Researcher: The helices on this target's surface set aromatic rings and greasy aliphatic side chains right beside positively charged lysines. A binder there has to bury oily surface without stranding charge, and no single kind of side chain does both. What are we working with?

Modeller: The target is the hydrogenase maturation protease from Clostridium celatum, a protein that trims hydrogenase during its assembly. The binder is a 65-residue minibinder that lays a set of strands and loops against those helices. The structures are computed, and each outcome comes from comparing how a structure prediction model scores the two interfaces; nothing here is measured.

Researcher: Then here are the two sequences, each numbered from its first residue.
Target: MIKIFGIGNVLLSDDGIGVRIVEHLRDKLMDLNDYYKQYDEEIAVIIGENDYLYCLNNIKEDDYIIIIDATCFMIKPATVTIRNLKECDEFIEGDFIGELSTHEESFLNSVRREKNNIDGWLIGIEVSKIDYSLQLSKELSKKFNFISYSVFNKIIEIINRKLSEIGVSIK
Starting binder: GKIKIFKNKDGNLVTQIDEDDGSEVFIIQDDEDIFILYNPDDKMYRKYDDDGDYIASSSDLDDLL

This is the structural model for those sequences.
């Protein structure tokens, strides 16, 4: 099963972007699940927020996971990136948010430690600002719809890549 | 369905999303994604880059794909 996780803290501005995107896309992701049934793929959506134990308990040995989370790569804000979980050369150390430290390791690192050899991808959205706020930064809010469509397209790209690797052709 | 995936004449993957209100979204998968939004009120397709900046518009989708 393909499992898509919305990760982040919605109380901390842009750190909540992964949750907000997955909530926004939920109905479209259900339509995507219906589309991929013809290829024997099933998609589930998990709104995990920052409850990493809940998320880890939803991962089975044969699952293929897609993590949608905020990144702090020091690149242009709102940039959407993808990274394969098995080919990530660097640990992404904990969610650090200025002096508002969560001090916890990232969900990606928790998965790599606790769910050895799980296959999948990170879809990262670069933050502009982290602070105590229920609101995204102005920059991410302005681009939210385009970010959401870009993430949706990255999900399709990842699934199509998975299918291609097992010899299934998208018509 | 509400989602269709096909290739354009250049061989790029295109995802079509049909909304309940009659609007449509097309995402052309390239080095940088290209977005086409259909507004059913004026029946115009509008093309945007991955930053959301306007590129072009047409009443004919094939002009933009």
């Amino acid at each position: 099963m393909i499992k898509i996780f919305g990760i982040g803290n919605v109380l901390l501005s842009d750190d909540g972007i992964g949750v907000r995107i997955v909530e926004h896309l939920r109905d479209k992701l259900m339509d995507l699940n219906d589309y991929y049934k013809q290829y024997d793929e099933e998609i589930a959506v998990i709104i995990g927020e920052n409850d990493y134990l809940y998320c880890l308990n939803n991962i089975k040995e044969d699952d293929y996971i897609i993590i949608i989370d905020a990144t702090c790569f020091m690149i242009k804000p709102a940039t959407v990136t993808i990274r394969n979980l098995k080919e990530c050369d660097e640990f992404i150390e904990g969610d650090f948010i200025g002096e508002l430290s969560t001090h916890e390791e990232s969900f990606l690192n928790s998965v790599r430690r606790e769910k050895n050899n799980i296959d999948g991808w990170l879809i990262g959205i670069e933050v502009s600002k982290i602070d105590y706020s229920l609101q995204l930064s102005k920059e991410l809010s302005k681009k939210f719809n385009f970010i959401s469509y870009s993430v949706f397209n990255k999900i399709i790209e990842i699934i199509n890549r998975k299918l291609s690797e097992i010899g299934v052709s998208i018509k | 369905g509400k989602i269709k995936i096909f290739k354009n004449k250049d061989g790029n993957l295109v995802t079509q999303i049909d909304e309940d209100d009659g609007s449509e979204v097309f995402i052309i998968q390239d080095d940088e994604d290209i977005f086409i939004l259909y507004n059913p009120d004026d029946k115009m397709y509008r093309k945007y880059d991955d930053d959301g900046d306007y590129i072009a518009s047409s009443s004919d989708l094939d002009d933009l794909l």

Researcher: The starting binder is the first parent. Its Ile27, on strand 3, packs against the target's Tyr149 and Asn153. Pick the right word for the Ile27Trp variant's binding: stronger or weaker?

Modeller: Weaker, by prediction, so the parent stays. The model doesn't settle on a position for Trp27, and the contacts Ile27 made are no longer reliable. Probably the much larger ring system doesn't fit the space that suits isoleucine.

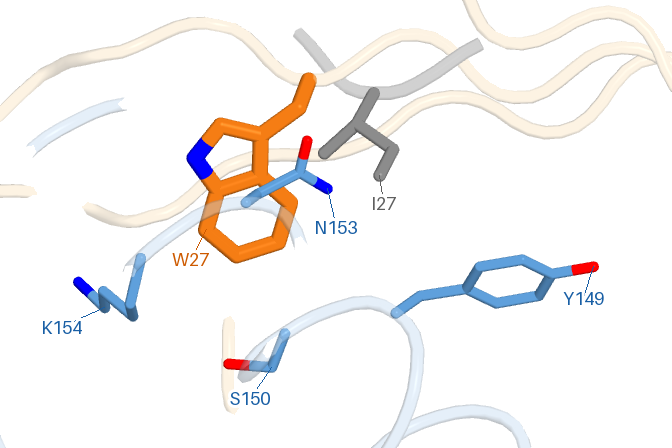
Close-up of Ile27Trp, with the old side chain in gray, the new one in orange and the target's Tyr149, Ser150, Asn153 and Lys154 in blue. In every panel, a dashed line is a polar contact in that particular model; only those that persist from model to model count as bonds in the text.

Researcher: Next, a loop at the edge. The binder's Asp51 forms salt bridges with the target's Lys76 and Lys143. What does Asp51Trp do to the binder's affinity for the target?

Modeller: Nothing meaningful; predicted affinity holds steady, and the parent is kept. Trp51 lies against the target's Lys76 and Thr79 instead, while binder Ile17 loses its contact with the target's Tyr149. Contact with the lysine's carbon chain may roughly make up for the lost charge pairing.

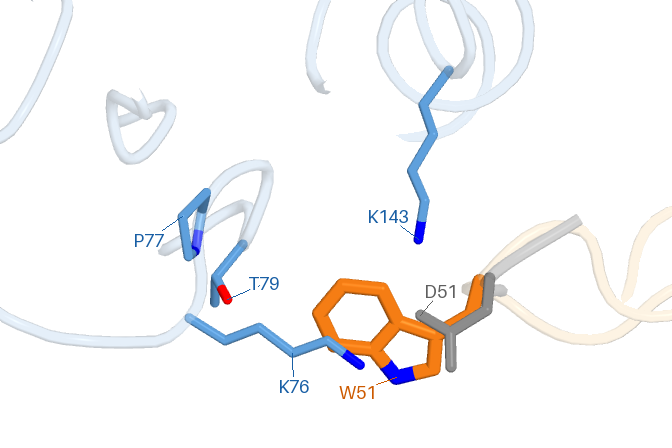
Close-up of Asp51Trp beside the target's Lys76, Pro77, Thr79 and Lys143.

Researcher: Glu19 on strand 2 has a salt bridge too, with the target's Lys28. Does Glu19Tyr hurt the binder's binding?

Modeller: No, it helps, and the predicted gain is large. Glu19Tyr becomes part of the parent. Tyr19 packs against Lys28, and the binder's Asp18 now hydrogen-bonds to that lysine through its backbone. Elsewhere, binder Ile3 reaches the target's Tyr35 and binder Gln29 hydrogen-bonds to Asn153, though Ile17 loses Tyr149. A likely reason is that a broad ring covers the lysine's carbon chain better than a carboxylate does.

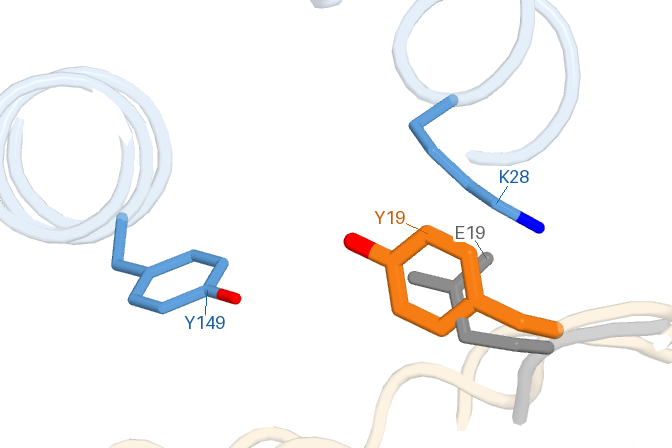
Close-up of Glu19Tyr with the target's Lys28 and Tyr149.

Researcher: On strand 1, the binder's Ile5 packs against the target's Tyr35 and Ile156. What is the expected binding outcome of Ile5Thr?

Modeller: Probably diminished binding, and by a wide margin, so Ile5 stays in the parent. The model can't place Thr5 with any confidence. Threonine is smaller and more polar than isoleucine, which probably makes it a poor partner for an oily patch.

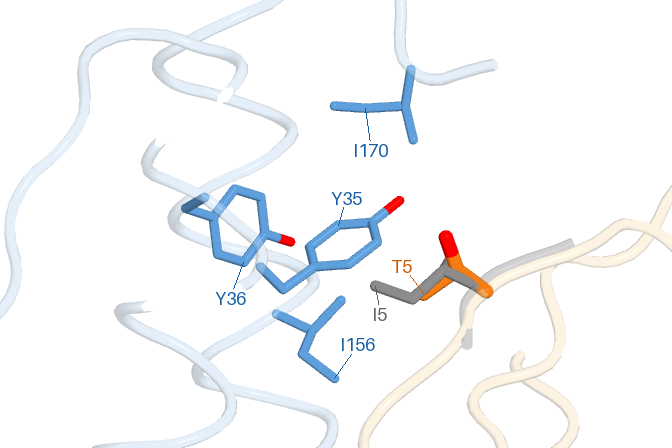
Close-up of Ile5Thr, the variant laid onto the earlier design's pose, with the target's Tyr35, Tyr36, Ile156 and Ile170.

Researcher: Same position, still Ile5 against Tyr35 and Ile156. Before I put Ile5Met on the order sheet, tell me: does it hurt binding to the target?

Modeller: No, it's predicted to help, and by a lot. The parent now carries Ile5Met along with Glu19Tyr. Met5 keeps both of the old contacts and adds the target's Tyr36. The longer, flexible, still nonpolar chain probably covers more of this greasy surface.

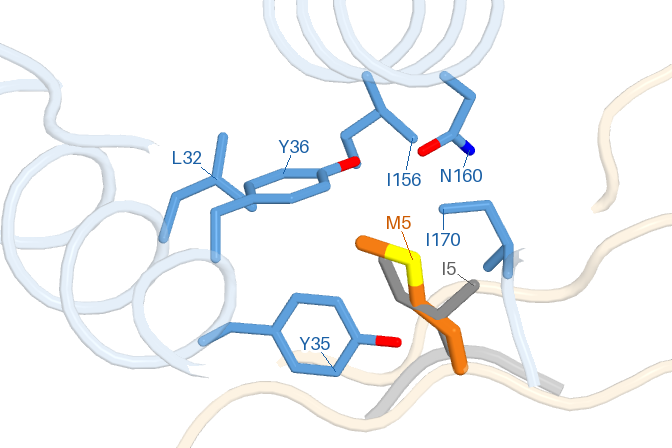
Close-up of Ile5Met among the target's Leu32, Tyr35, Tyr36, Ile156, Asn160 and Ile170.

Researcher: Over to strand 4, where the binder's Phe35 packs against the target's Phe146, Tyr149 and Ser150. Does Phe35Leu do anything to binding at all?

Modeller: Yes, it's predicted to weaken it, and the parent keeps Phe35. Leu35 still touches Phe146 and Tyr149 but loses Ser150. Three contacts appear elsewhere: binder Ile17 packs on Tyr149, binder Tyr19 hydrogen-bonds to Tyr149, and binder Gln29 packs on the target's Glu157. They evidently don't compensate. The likely loss is the flat aromatic surface facing the target's own rings.

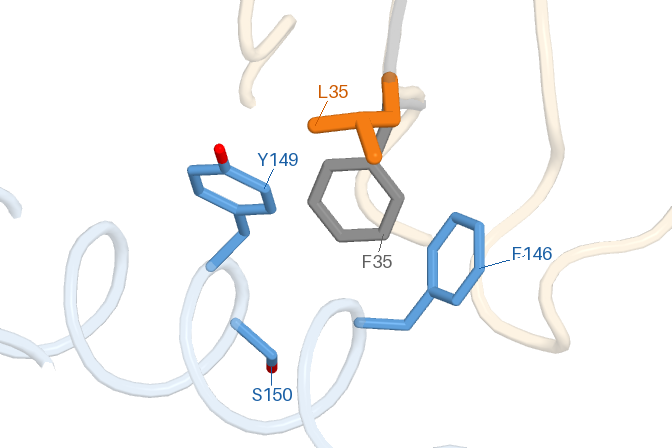
Close-up of Phe35Leu with the target's Phe146, Tyr149 and Ser150.

Researcher: Methionine is longer than leucine, and Phe35 has the same three partners as before. Pick the right word for the Phe35Met variant's binding: stronger or weaker?

Modeller: Weaker, and the predicted drop is large; the parent is unchanged. Met35 touches Phe146 and Tyr149 but not Ser150, although binder Asp33 picks up a hydrogen bond to Ser150. Again the ring is gone, and a flexible chain seems a poor substitute for it here.

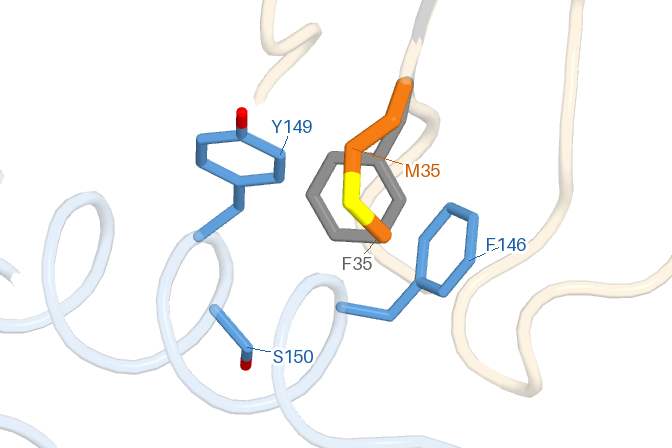
Close-up of Phe35Met with the target's Phe146, Tyr149 and Ser150.

Researcher: Back to strand 1. The parent's Met5 packs against the target's Tyr35, Tyr36 and Ile156. What does Met5Ala do to the binder's affinity for the target?

Modeller: It lowers it, by a large predicted margin, so Met5 remains. Ala5 has no reliably modelled position against the target. Its side chain is a single methyl group, probably too short to fill the space methionine occupied.

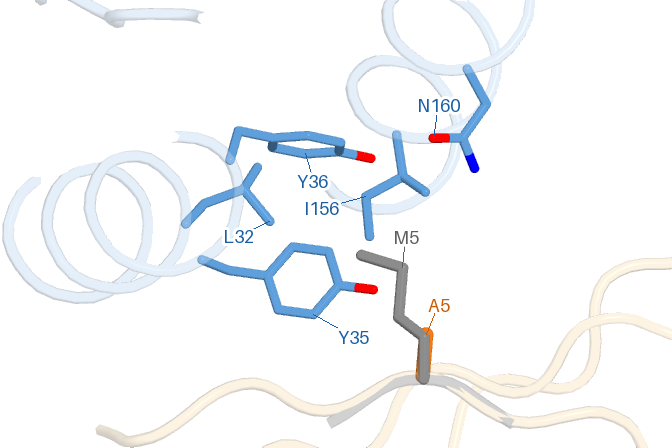
Close-up of Met5Ala, the variant laid onto the earlier design's pose, with the target's Leu32, Tyr35, Tyr36, Ile156 and Asn160.

Researcher: Leu13 on strand 2 looks peripheral, with only a marginal touch on the target's Ile156 and Asn160. Does Leu13Met hurt the binder's binding?

Modeller: Yes, it hurts predicted binding, and severely; Leu13 stays. Met13 holds no lasting contact with the target, and binder Gln29 no longer packs on Asn153. Such small changes in contact don't account for so large a drop, so the cause stays open.

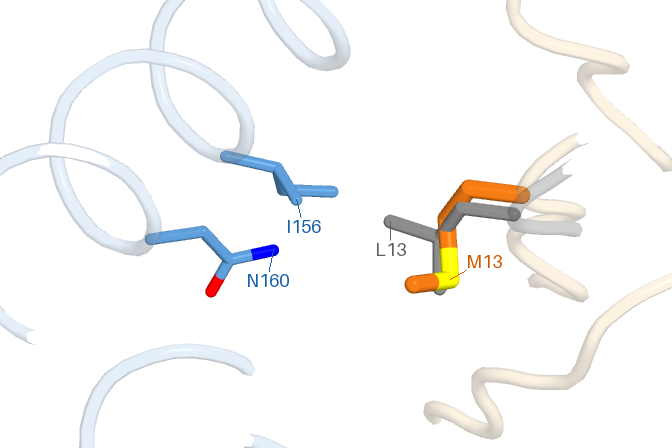
Close-up of Leu13Met near the target's Ile156 and Asn160.

Researcher: Gln29 itself, in a loop, both hydrogen-bonds to and packs against the target's Asn153. What is the expected binding outcome of Gln29Val?

Modeller: Probably diminished binding, again by a wide margin, and the parent holds. Val29 makes only slight contact with Asn153 and can't hydrogen-bond through its side chain. Binder Asp33 gains a hydrogen bond to Ser150, but binder Ile3 loses the target's Leu32 and Tyr35. A nonpolar side chain is probably a poor match for the polar asparagine.

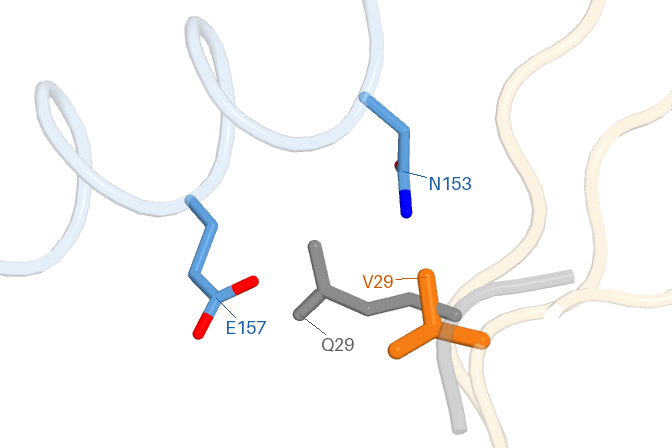
Close-up of Gln29Val with the target's Asn153 and Glu157.

Researcher: Val25, on strand 3, packs against the target's Tyr149. Before I put Val25Asp on the order sheet, tell me: does it hurt binding to the target?

Modeller: Yes, predicted binding suffers, and Val25 is retained. Asp25 still packs on Tyr149 and even hydrogen-bonds to it. Around it, binder Gly1 gains a backbone hydrogen bond to the target's Asp31 and binder Tyr19 gains one to Lys28, while Lys2 loses its packing on Asp31 and Asp18 its backbone bond to Lys28. The cost of burying a charge may outweigh the new hydrogen bond.

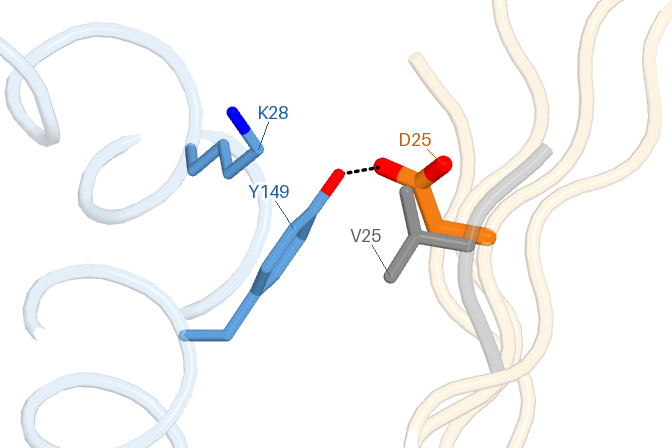
Close-up of Val25Asp with the target's Lys28 and Tyr149.

Researcher: Return to Phe35, which packs on the target's Phe146, Tyr149 and Ser150. This time the ring stays and gains a hydroxyl. Does Phe35Tyr do anything to binding at all?

Modeller: Not really; it's predicted to be neutral, and the parent keeps Phe35. Tyr35 stays on Phe146 and Tyr149 and gives up Ser150, and binder Asp51 loses its salt bridge with Lys143. Keeping the aromatic ring is probably what preserves binding here, where leucine and methionine fall short.

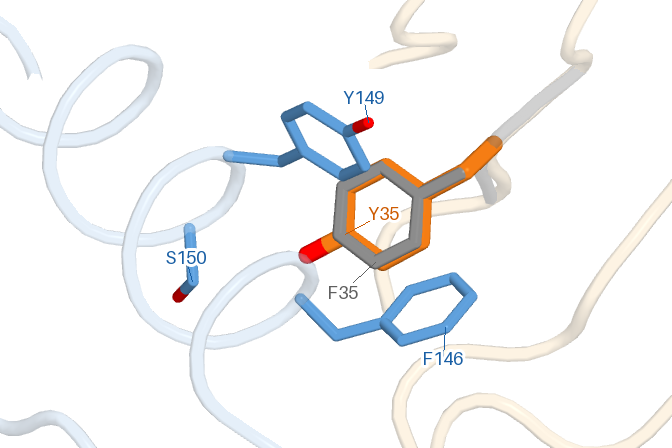
Close-up of Phe35Tyr with the target's Phe146, Tyr149 and Ser150.

Researcher: Then the loop residue Asp51 once more, salt-bridged to the target's Lys76 and Lys143 in the parent. Pick the right word for the Asp51Asn variant's binding: stronger or weaker?

Modeller: Neither; the two are predicted to be about equal, and Asp51 stays. Asn51 has no charge, and keeps only a hydrogen bond to Lys76. The salt bridges probably contribute little overall, perhaps because water already satisfies charges at an exposed edge.

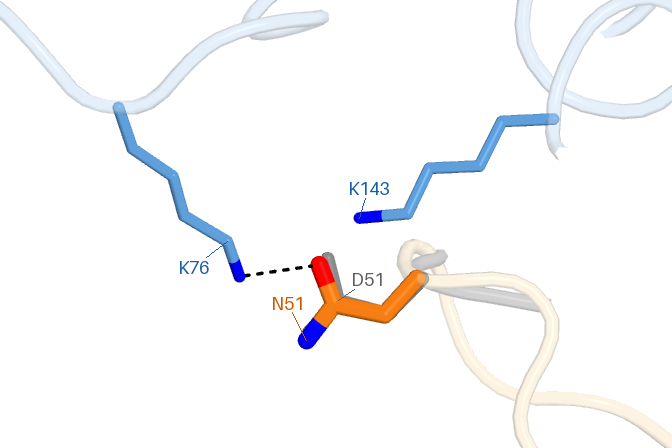
Close-up of Asp51Asn with the target's Lys76 and Lys143.

Researcher: And with no polar group at all, in place of those same two salt bridges? What does Asp51Met do to the binder's affinity for the target?

Modeller: Nothing meaningful; the predicted affinity holds steady, and the parent is unchanged. Met51 packs against both Lys76 and Lys143. Lysine has a long carbon chain as well as a charge, so a nonpolar partner can plausibly stand in for an acidic one.

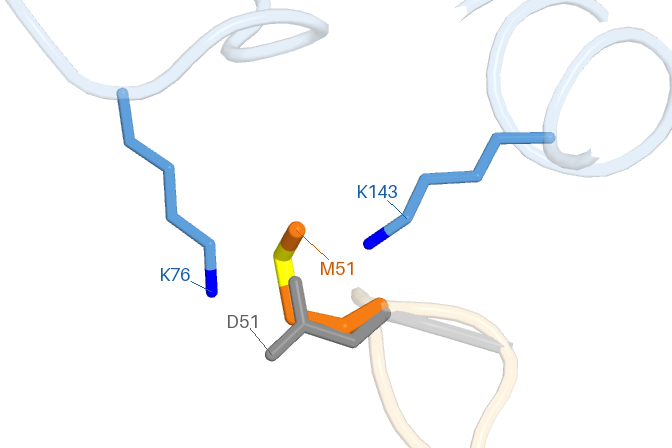
Close-up of Asp51Met with the target's Lys76 and Lys143.

Researcher: Now a subtle one on strand 1. Ile3 packs against the target's Asp31, Leu32, Tyr35 and Phe152. Does Ile3Leu hurt the binder's binding?

Modeller: Yes, it's predicted to hurt binding, so Ile3 stays. Leu3 keeps Asp31, Leu32 and Phe152 but loses Tyr35. Binder Leu37 gains Phe146, while Lys2 loses Asp31 and Asp51 loses Lys143. The two side chains are equally greasy, so the difference probably lies in shape: isoleucine branches closer to the backbone.

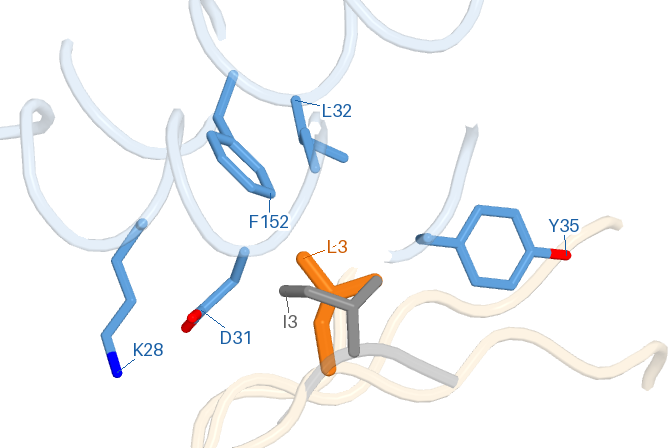
Close-up of Ile3Leu with the target's Lys28, Asp31, Leu32, Tyr35 and Phe152.

Researcher: Leu37, on strand 4, packs against the target's Tyr149 in the parent. What is the expected binding outcome of Leu37Glu?

Modeller: Probably improved binding, a plain gain rather than a huge one. The parent now carries Leu37Glu, Ile5Met and Glu19Tyr. Glu37 still packs on Tyr149 and adds a hydrogen bond to it, while binder Asp51 loses its salt bridge with Lys143. Glutamate probably succeeds by combining a polar end with enough carbon chain to keep the packing.

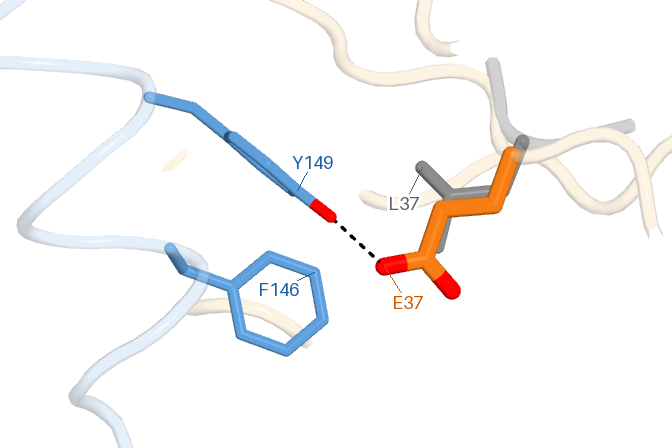
Close-up of Leu37Glu with the target's Phe146 and Tyr149.

Researcher: With that glutamate in place, consider undoing an earlier change. Tyr19 packs against the target's Lys28. Before I put Tyr19Glu on the order sheet, tell me: does it hurt binding to the target?

Modeller: Yes, predicted binding suffers, and Tyr19 stays. Glu19 restores the salt bridge with Lys28, and binder Asp51 regains Lys143, but binder Glu37 stops packing on Tyr149. As before, the ring seems to serve Lys28 better than the opposite charge does.

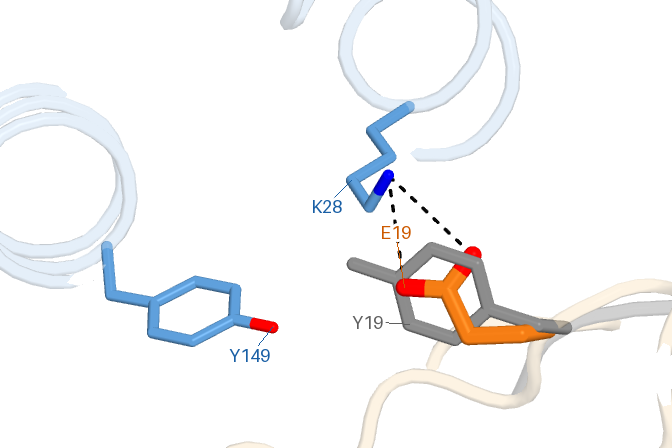
Close-up of Tyr19Glu with the target's Lys28 and Tyr149.

Researcher: If a ring suits Lys28, a larger one is worth asking about, given that Tyr19 packs on that lysine alone. Does Tyr19Trp do anything to binding at all?

Modeller: Not really; it's predicted to be neutral, so the parent is kept. Trp19 packs on Lys28 and also reaches the target's His24, but binder Ile3 loses Tyr35. Either aromatic seems able to cover the lysine, with no clear profit from extra size.

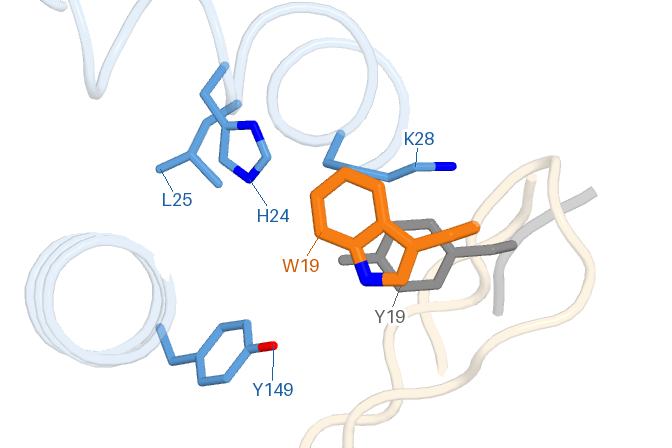
Close-up of Tyr19Trp with the target's His24, Leu25, Lys28 and Tyr149.

Researcher: On strand 5, Tyr48 packs against the target's Phe146. Pick the right word for the Tyr48Phe variant's binding: stronger or weaker?

Modeller: Neither; predicted binding is about equal, and Tyr48 stays. Phe48 makes the same contact with Phe146. The ring probably does the work, with the hydroxyl adding little.

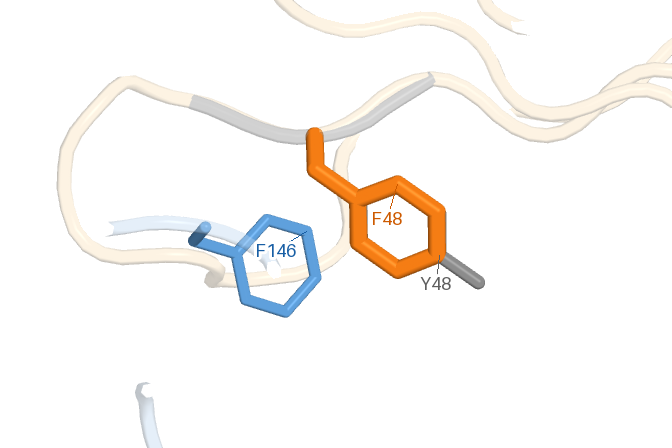
Close-up of Tyr48Phe with the target's Phe146.

Researcher: So where does that leave the best design?

Modeller: It is the parent as it now stands, the starting binder with Ile5Met, Glu19Tyr and Leu37Glu, and it's predicted to bind far better than the start.
Final binder: GKIKMFKNKDGNLVTQIDYDDGSEVFIIQDDEDIFIEYNPDDKMYRKYDDDGDYIASSSDLDDLL

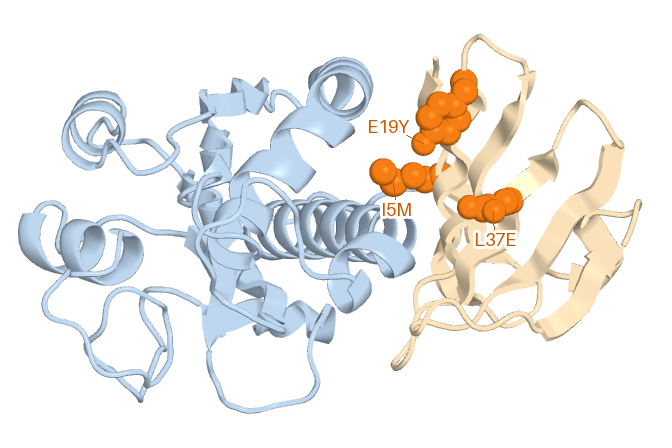
The whole final complex, with the target in pale blue, the binder in pale orange and the side chains that differ from the start as orange spheres.

Researcher: What, then, does this target want from a binder?

Modeller: The predictions favor a greasy center. Position 5 wants a long nonpolar side chain against the target's Tyr35, Tyr36 and Ile156: methionine beats isoleucine, while threonine and alanine fail badly. Position 3 prefers isoleucine to leucine, and position 27 prefers isoleucine to an oversized tryptophan.

Aromatic rings matter at two places. Position 35 needs one against Phe146 and Tyr149, and position 19 wants one over Lys28, where a salt bridge is the weaker choice. At position 48, phenylalanine serves as well as tyrosine.

Polarity has to be placed with care. Position 29 favors glutamine, facing Asn153, over valine. Around Tyr149, glutamate helps at position 37 but aspartate hurts at position 25, so a hydrogen bond to that tyrosine isn't a benefit everywhere. Position 51 tolerates acidic, neutral polar and nonpolar side chains alike, so its salt bridges aren't worth protecting at the expense of the center.

Avoid shortening position 5, removing the ring at 35, or assuming that every lysine needs an acid. Leave Leu13 alone too, though the contacts don't say why it matters. All of this is what the model favors; whether any of these designs really binds is still unknown.